Mutating a nanobody against an iron-sulfur cluster biosynthesis protein

The target was an iron-sulfur cluster biosynthesis family protein from Bacillaceae, or possibly one domain of it: MNIQITKSAFSELSNRSNTFLDNYLSLKYDIDGCGCVVSGVIHLVEVELTEIEESLVLAKSNLPNVKVVYERQYEWVYDDDMLIDYESKVNSFILKSSNQIFNPRMKFIQEG

The starting nanobody, numbered sequentially along its chain, was: EVQLVESGGGLVQAGGSLRLSCVASGITFGLDFMAWYRQPPGNERDWVATIDDDDTGYADSVKGRFTVSRDNAKNTLYLQMNSLEPEDTATYYCWDIEKNIWGQGTLVTVSS

Structure prediction before any mutation:
Amino acid sequence: MNIQITKSAFSELSNRSNTFLDNYLSLKYDIDGCGCVVSGVIHLVEVELTEIEESLVLAKSNLPNVKVVYERQYEWVYDDDMLIDYESKVNSFILKSSNQIFNPRMKFIQEG
Amino acid sequence: EVQLVESGGGLVQAGGSLRLSCVASGITFGLDFMAWYRQPPGNERDWVATIDDDDTGYADSVKGRFTVSRDNAKNTLYLQMNSLEPEDTATYYCWDIEKNIWGQGTLVTVSS
Repeated sequence: MNIQITKSAFSELSNRSNTFLDNYLSLKYDIDGCGCVVSGVIHLVEVELTEIEESLVLAKSNLPNVKVVYERQYEWVYDDDMLIDYESKVNSFILKSSNQIFNPRMKFIQEG
Repeated sequence: EVQLVESGGGLVQAGGSLRLSCVASGITFGLDFMAWYRQPPGNERDWVATIDDDDTGYADSVKGRFTVSRDNAKNTLYLQMNSLEPEDTATYYCWDIEKNIWGQGTLVTVSS
């Protein structure tokens, strides 16, 4: 997976978190509430990791110091080329590709 | 060899102003996505401001007091700091995010 992080998304991450450059950003596929694996909601979650576990895959980021991981079991959810953007008008992150919008209102969650 | 060099730091009383400069050598900034960060004594490095072309972003703690700008003819990034508070005491770093190059920092001390 290649992931593009827009300049607006980087700035908003920097505004919300002093630590995200020291940590990992995880794309987490949450299937809670429906029981249907194809109806999950993706969240962006800041996580502290000392190493990447077998269950996680490191994406190739366009910004050298922004480390993004995703869940190996849910790799089929994503496209090969992904974009994380931020829309200030609705105060929300957007996860998309050239082919589809995965989440137009993606939450950023800091796990402490 | 590519280097970023910050200058303009020093000792200033609360309510005062300073202008920091960051000069690139070995490259031109051009329209690179640039940032100012600061590291207070004994603390983690905090985001201050970003600039992308003419688009700027600021941390909430500095909005209305700090202004980032650049002069491409001089290959220089600026940070104008007004209404300085003791909490602004830190080593200030410029960062070329796209090239992942940090300056060595300039110390700003704000006395009460």

All structures and binding effects described here were predicted by computer, and none was measured in a laboratory.

The first trial combined two nanobody mutations, T to V at position 50 in CDR2 and N to E at position 100 in CDR3. The starting design had no reliable pose on the target, so neither old residue had known partners. Computed binding went down. The variant had no reliable pose either, leaving no contacts to explain the drop, and the starting design remained the reference, the best design so far.

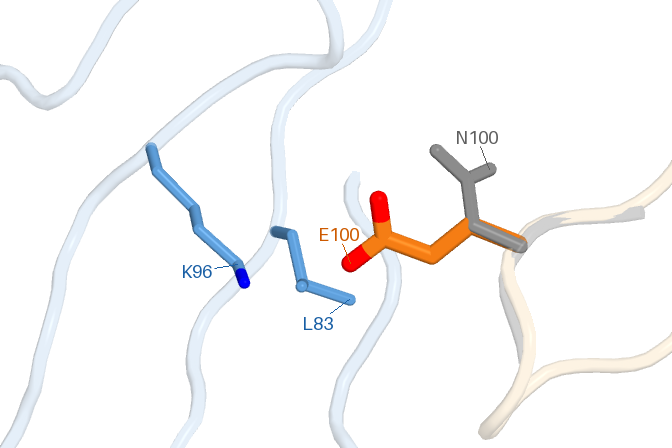
N to E at position 100 near target L83 and K96, with the old binder overlaid on the new pose, the old side chain gray, the new one orange and target residues blue. Each close-up shows one of several predicted models, with close polar atoms joined by dashes; only those that persist from model to model count as bonds in the text.

Trial 2 changed D to E at position 52 and G to D at position 57, both in CDR2 and both without established contacts. The result was a better predicted binder and became the reference. A credible pose appeared, with E52 resting against target K7, while D57 formed a salt bridge to that lysine and a hydrogen bond to target S11. Acidic side chains probably suited this positively charged spot on the helix, though the two mutations shared the credit.

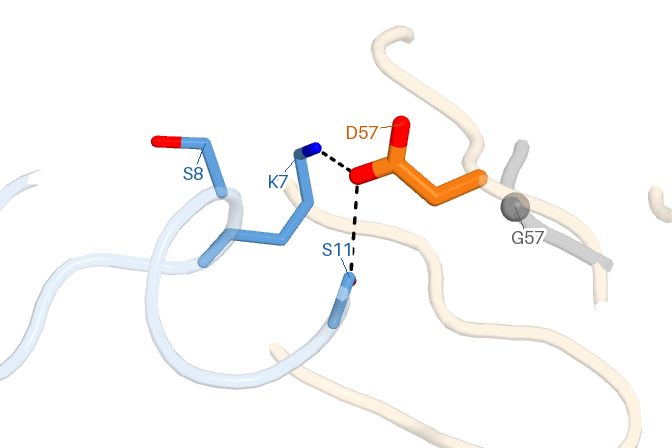
G to D at position 57, with target K7, S8 and S11.

In CDR1, F33 lay against target K7, F10 and L63. Trial 3 changed F to I at position 33, and predicted affinity decreased sharply. The model could no longer place the nanobody with confidence. Isoleucine is also hydrophobic, but it likely could not cover the same surface as a flat ring.

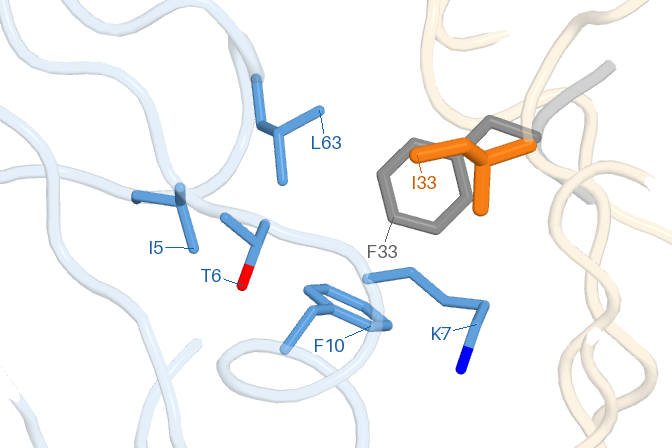
F to I at position 33, overlaid on the earlier pose, with target K7, F10 and L63.

Trial 4 tried I to W at position 97, a CDR3 residue that touched target F10 and L63. This was predicted to be very harmful. No dependable pose remained, perhaps because tryptophan was too bulky for the space beside those hydrophobic residues.

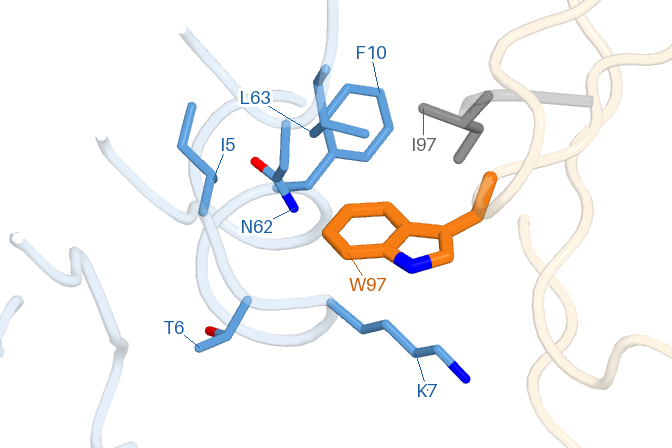
I to W at position 97, with target F10, N62 and L63.

Its neighbor E98 only grazed target N62, L63 and P64. With E to S at position 98 in trial 5, computed binding went up, and the mutation was kept. Serine just brushed target L63 and P64 and made no new bond. The gain may have come from removing a long, charged side chain from beside a largely nonpolar loop.

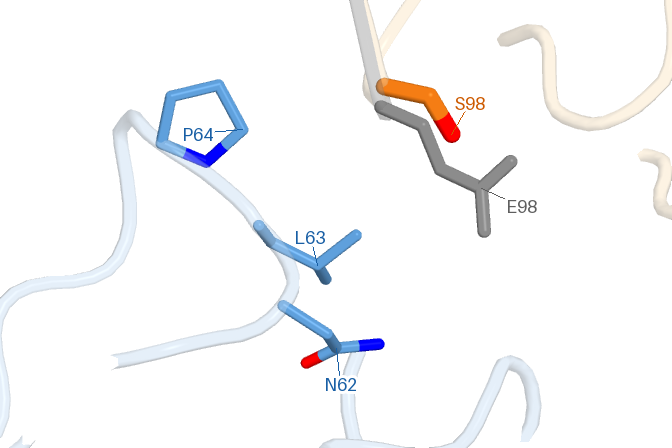
E to S at position 98, with target N62, L63 and P64.

Trial 6 paired F to I at position 33 with E to D at position 52. F33 had been touching target K7, F10 and L63, and E52 had been touching K7. The variant was a far poorer predicted binder, with no trustworthy pose. Isoleucine at 33 had done that much alone, so the trial said little about position 52.

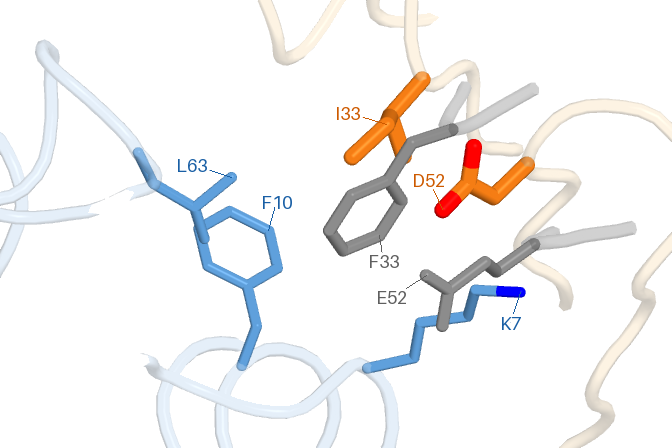
F to I at position 33 and E to D at position 52, with target K7, F10 and L63.

F to K at position 33, in trial 7, replaced the same ring and its contacts with target K7, F10 and L63. Computed binding went down steeply, and the pose again became uncertain. Besides losing the ring, the mutation would have put a positive charge near a target lysine and two hydrophobic residues, probably a poor match for all of them.

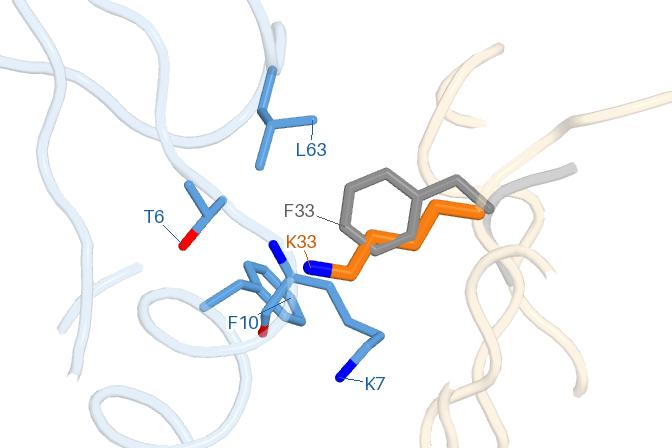
F to K at position 33, overlaid on the earlier pose, with target K7, F10 and L63.

Trial 8 changed L to G at position 31, a CDR1 residue with no consistent target contact. Predicted affinity increased, making this the new reference. Glycine made no consistent contact either, but other residues shifted. Nanobody D60 gained hydrogen bonds to target N15, and nanobody T50 moved from target K7 to F10. Meanwhile, W95 lost touch with target F10 and I97 with target L63. A more flexible CDR1 may have let the nanobody settle differently.

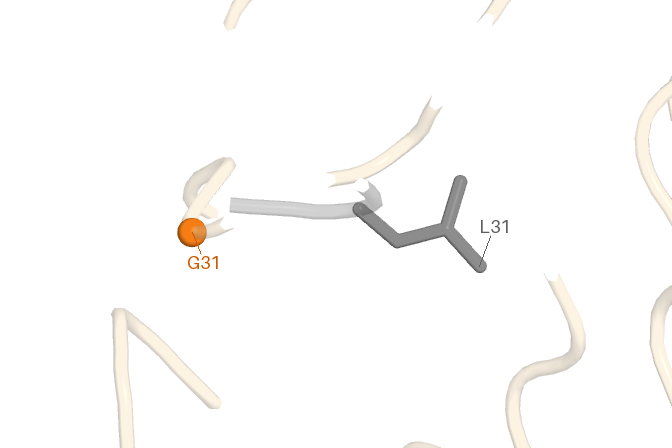
L to G at position 31, with the old binder overlaid on the new pose and no target residue close enough to draw.

Next, trial 9 made the CDR2 mutation T to N at position 56, where threonine had only skimmed target K7. It was predicted to be harmful. Asparagine skimmed the same lysine, while a backbone hydrogen bond between nanobody D60 and target N15 disappeared. The local contacts offered no clear explanation.

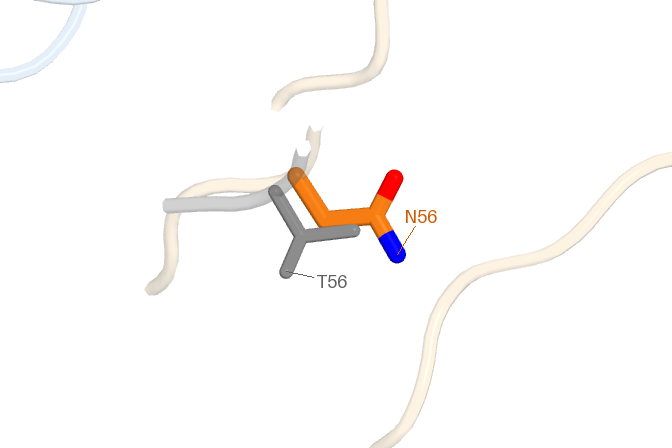
T to N at position 56, with no target residue close enough to draw.

Trial 10 changed F to Y at position 33, adding a hydroxyl to the ring that sat against target K7, F10 and L63. Predicted affinity decreased greatly, and no convincing pose was found. Together with isoleucine and lysine, this suggested that the site needed a nonpolar ring and had little room for a polar tip.

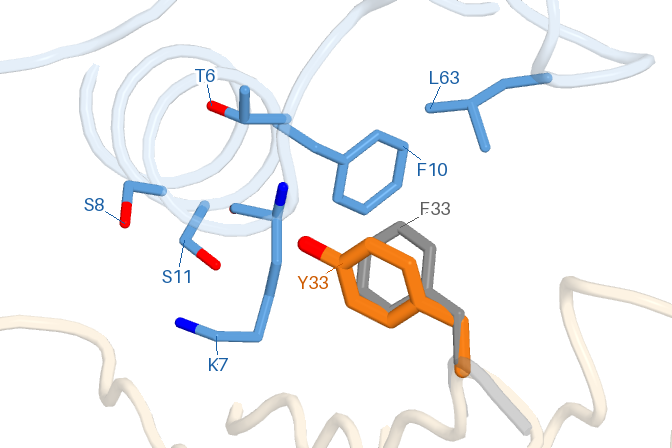
F to Y at position 33, overlaid on the earlier pose, with target K7, F10, S11 and L63.

Two CDR2 mutations came together in trial 11, D to H at position 57 and A to L at position 59. D57 had held the salt bridge to target K7 and the hydrogen bond to target S11, whereas A59 had hardly reached target N15. The pair gave a much poorer predicted binder that could not be placed reliably. Losing the aspartate was a plausible cause, but the larger leucine could also have interfered.

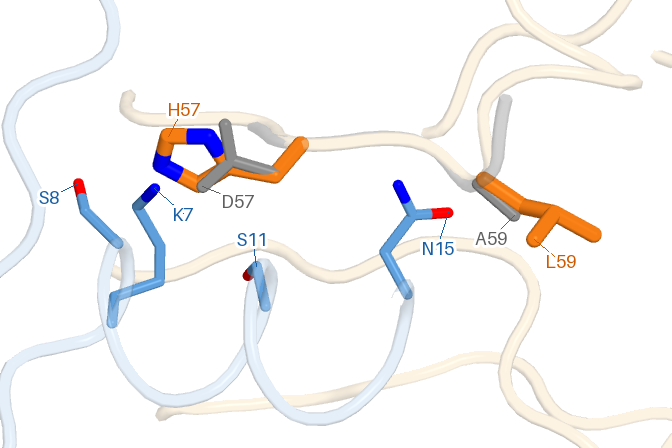
D to H at position 57 and A to L at position 59, overlaid on the earlier pose, with target K7, S11 and N15.

In CDR3, N100 leaned on target P64. Trial 12 introduced N to L at position 100, and computed binding went down a long way. Leucine still leaned on the proline, so the contacts did not account for the loss. The position may have needed a polar side chain.

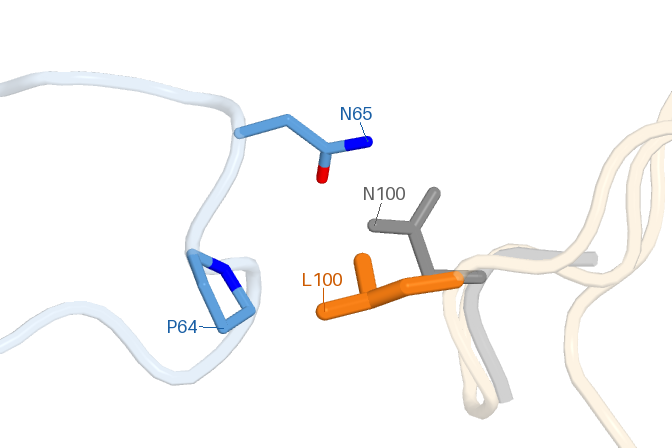
N to L at position 100, with target P64 and N65.

Trial 13 made the mutation D to Y at position 55, another CDR2 residue lying against target K7. It was predicted to be strongly harmful. Tyrosine touched target K7 and S8, nanobody E52 gained a salt bridge to K7, and W95 regained target F10. However, D57 lost both its salt bridge and its hydrogen bond to target S11. The large, uncharged ring probably disturbed the acidic cluster around the lysine.

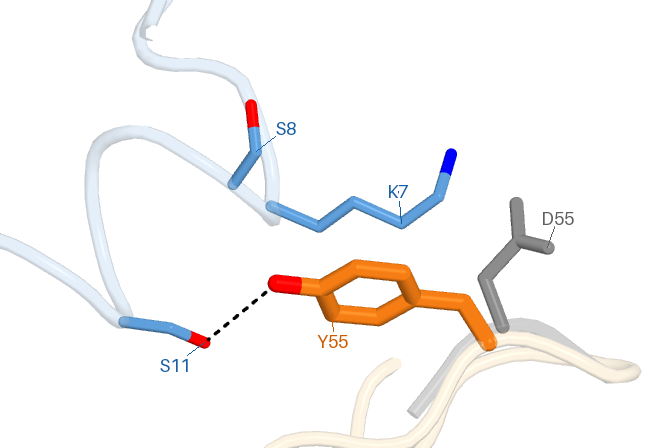
D to Y at position 55, with target K7, S8 and S11.

With N to Q at position 100, trial 14 lengthened the amide side chain that touched target P64. This was predicted to be harmless but no real improvement, so the reference kept asparagine. Glutamine preserved the proline contact and added a hydrogen bond to target N65. A neutral amide of either length seemed to suit this loop.

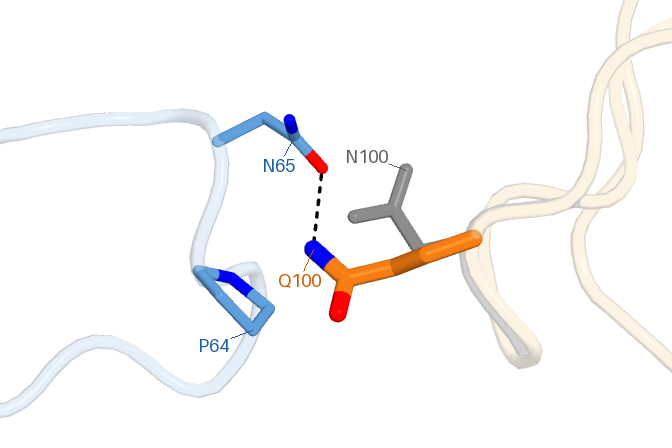
N to Q at position 100, with target P64 and N65.

Trial 15 combined W to M at position 95 with I to V at position 97, both in CDR3. W95 had rested on target L21 and N65, and I97 on target F10. Computed binding went up, and both mutations were carried forward. M95 scarcely reached target N65, but V97 touched both F10 and L63. Elsewhere on the nanobody, F33 traded target F10 for T6, T50 returned from F10 to K7, N100 came against N65, and D60 lost its backbone bond to N15. Smaller side chains may have let CDR3 sit more snugly, although neither mutation was tested alone.

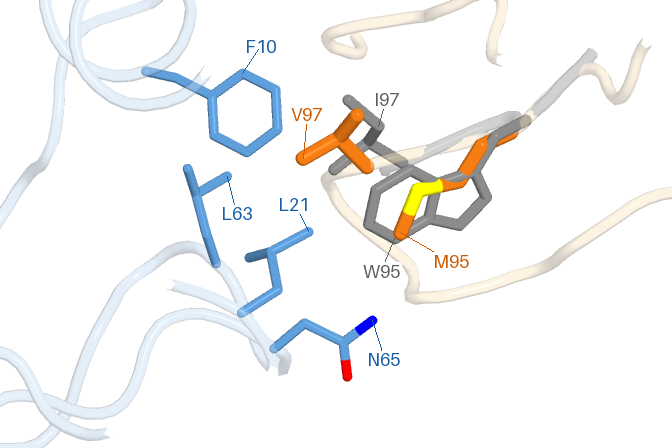
W to M at position 95 and I to V at position 97, with target F10, L21, L63 and N65.

S to E at position 98 followed in trial 16, at a serine in only light contact with target N62, L63 and P64. Predicted affinity decreased substantially. Glutamate made the same light contacts, nanobody F33 moved from target T6 back to F10, and D60 gained hydrogen bonds to target N15. Those bonds evidently did not compensate. As in trial 5, the long, charged side chain seemed unwelcome beside this loop.

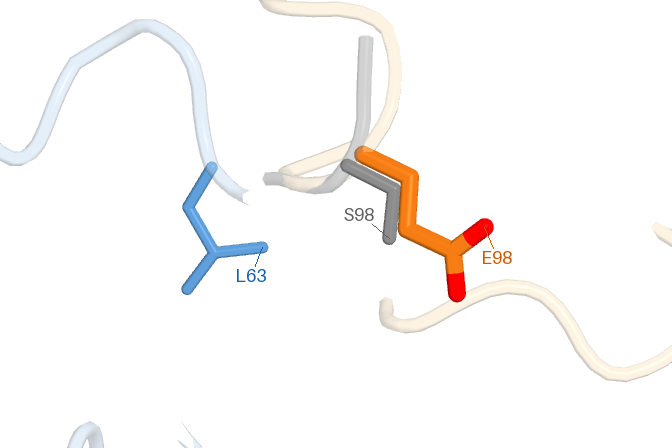
S to E at position 98, with target L63.

Trial 17 changed N to K at position 100. By then the asparagine touched target P64 and N65 and was hydrogen-bonded to the latter. The variant was a poorer predicted binder. Lysine kept both contacts but lacked the hydrogen bond, which fitted a preference for a neutral amide over both charged and hydrophobic side chains.

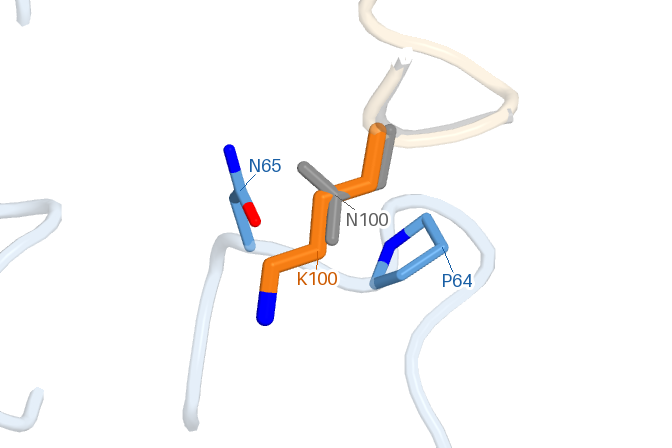
N to K at position 100, with target P64 and N65.

V97 sat against target F10 and L63, and trial 18 changed V to F at position 97. Computed binding went down heavily. The ring kept target F10 but left L63 for L21 and N65. Nanobody F33 and T50 shifted onto target F10, D60 gained a hydrogen bond to target N15, and D55 lost a salt bridge it had formed with target K7. Like tryptophan, phenylalanine was probably too large here, and it appeared to shift the whole interface.

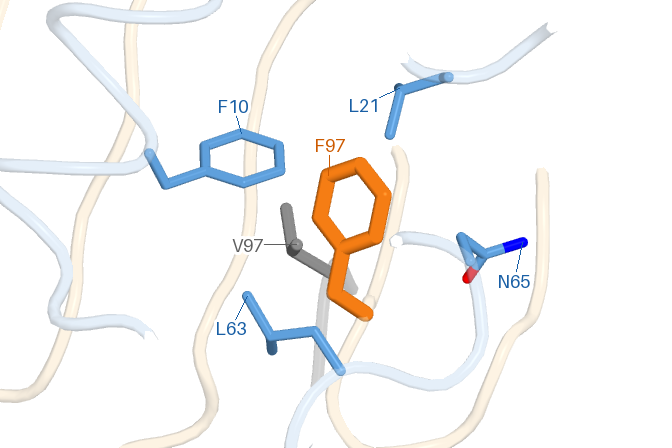
V to F at position 97, with target F10, L21, L63 and N65.

The best design overall came from trial 15 and carried G31, E52, D57, M95, V97 and S98. It was a far better predicted binder than the start, with a confidently modelled interface.

Its sequence was: EVQLVESGGGLVQAGGSLRLSCVASGITFGGDFMAWYRQPPGNERDWVATIEDDDTDYADSVKGRFTVSRDNAKNTLYLQMNSLEPEDTATYYCMDVSKNIWGQGTLVTVSS

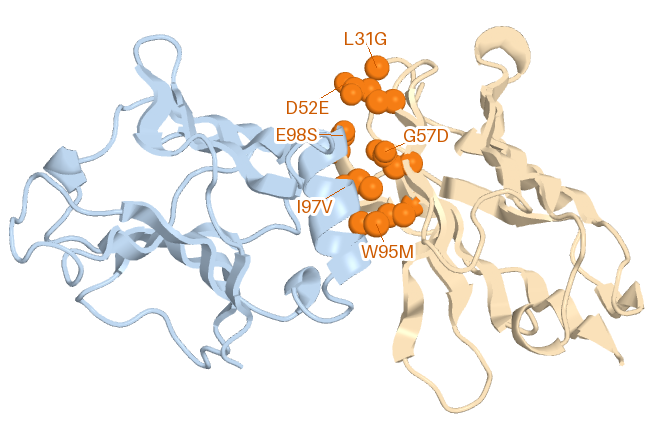
The final complex, with the target pale blue, the nanobody pale orange and the side chains that differ from the start shown as orange spheres.

For this target, the predictions favored an acidic CDR2 around the helix residue K7. Nanobody D55 and D57 formed salt bridges to it, E52 and T50 lay against it, and T50 and D57 hydrogen-bonded to target S11. The framework helped too, with W47 against target S11, S14 and N15, and E44 hydrogen-bonded to target N18.

Around target F10 and L63, the predictions favored phenylalanine at nanobody position 33 and a compact aliphatic residue, valine or isoleucine, at 97. Beside target P64 and N65, they favored a small, uncharged serine at 98 and a neutral amide at 100. Glycine at 31 seemed to help indirectly, and methionine at 95 was supported only in company with valine at 97. They argued against replacing F33 or T56, disturbing the acidic cluster, and placing aromatic bulk at 97, glutamate at 98, or leucine or lysine at 100.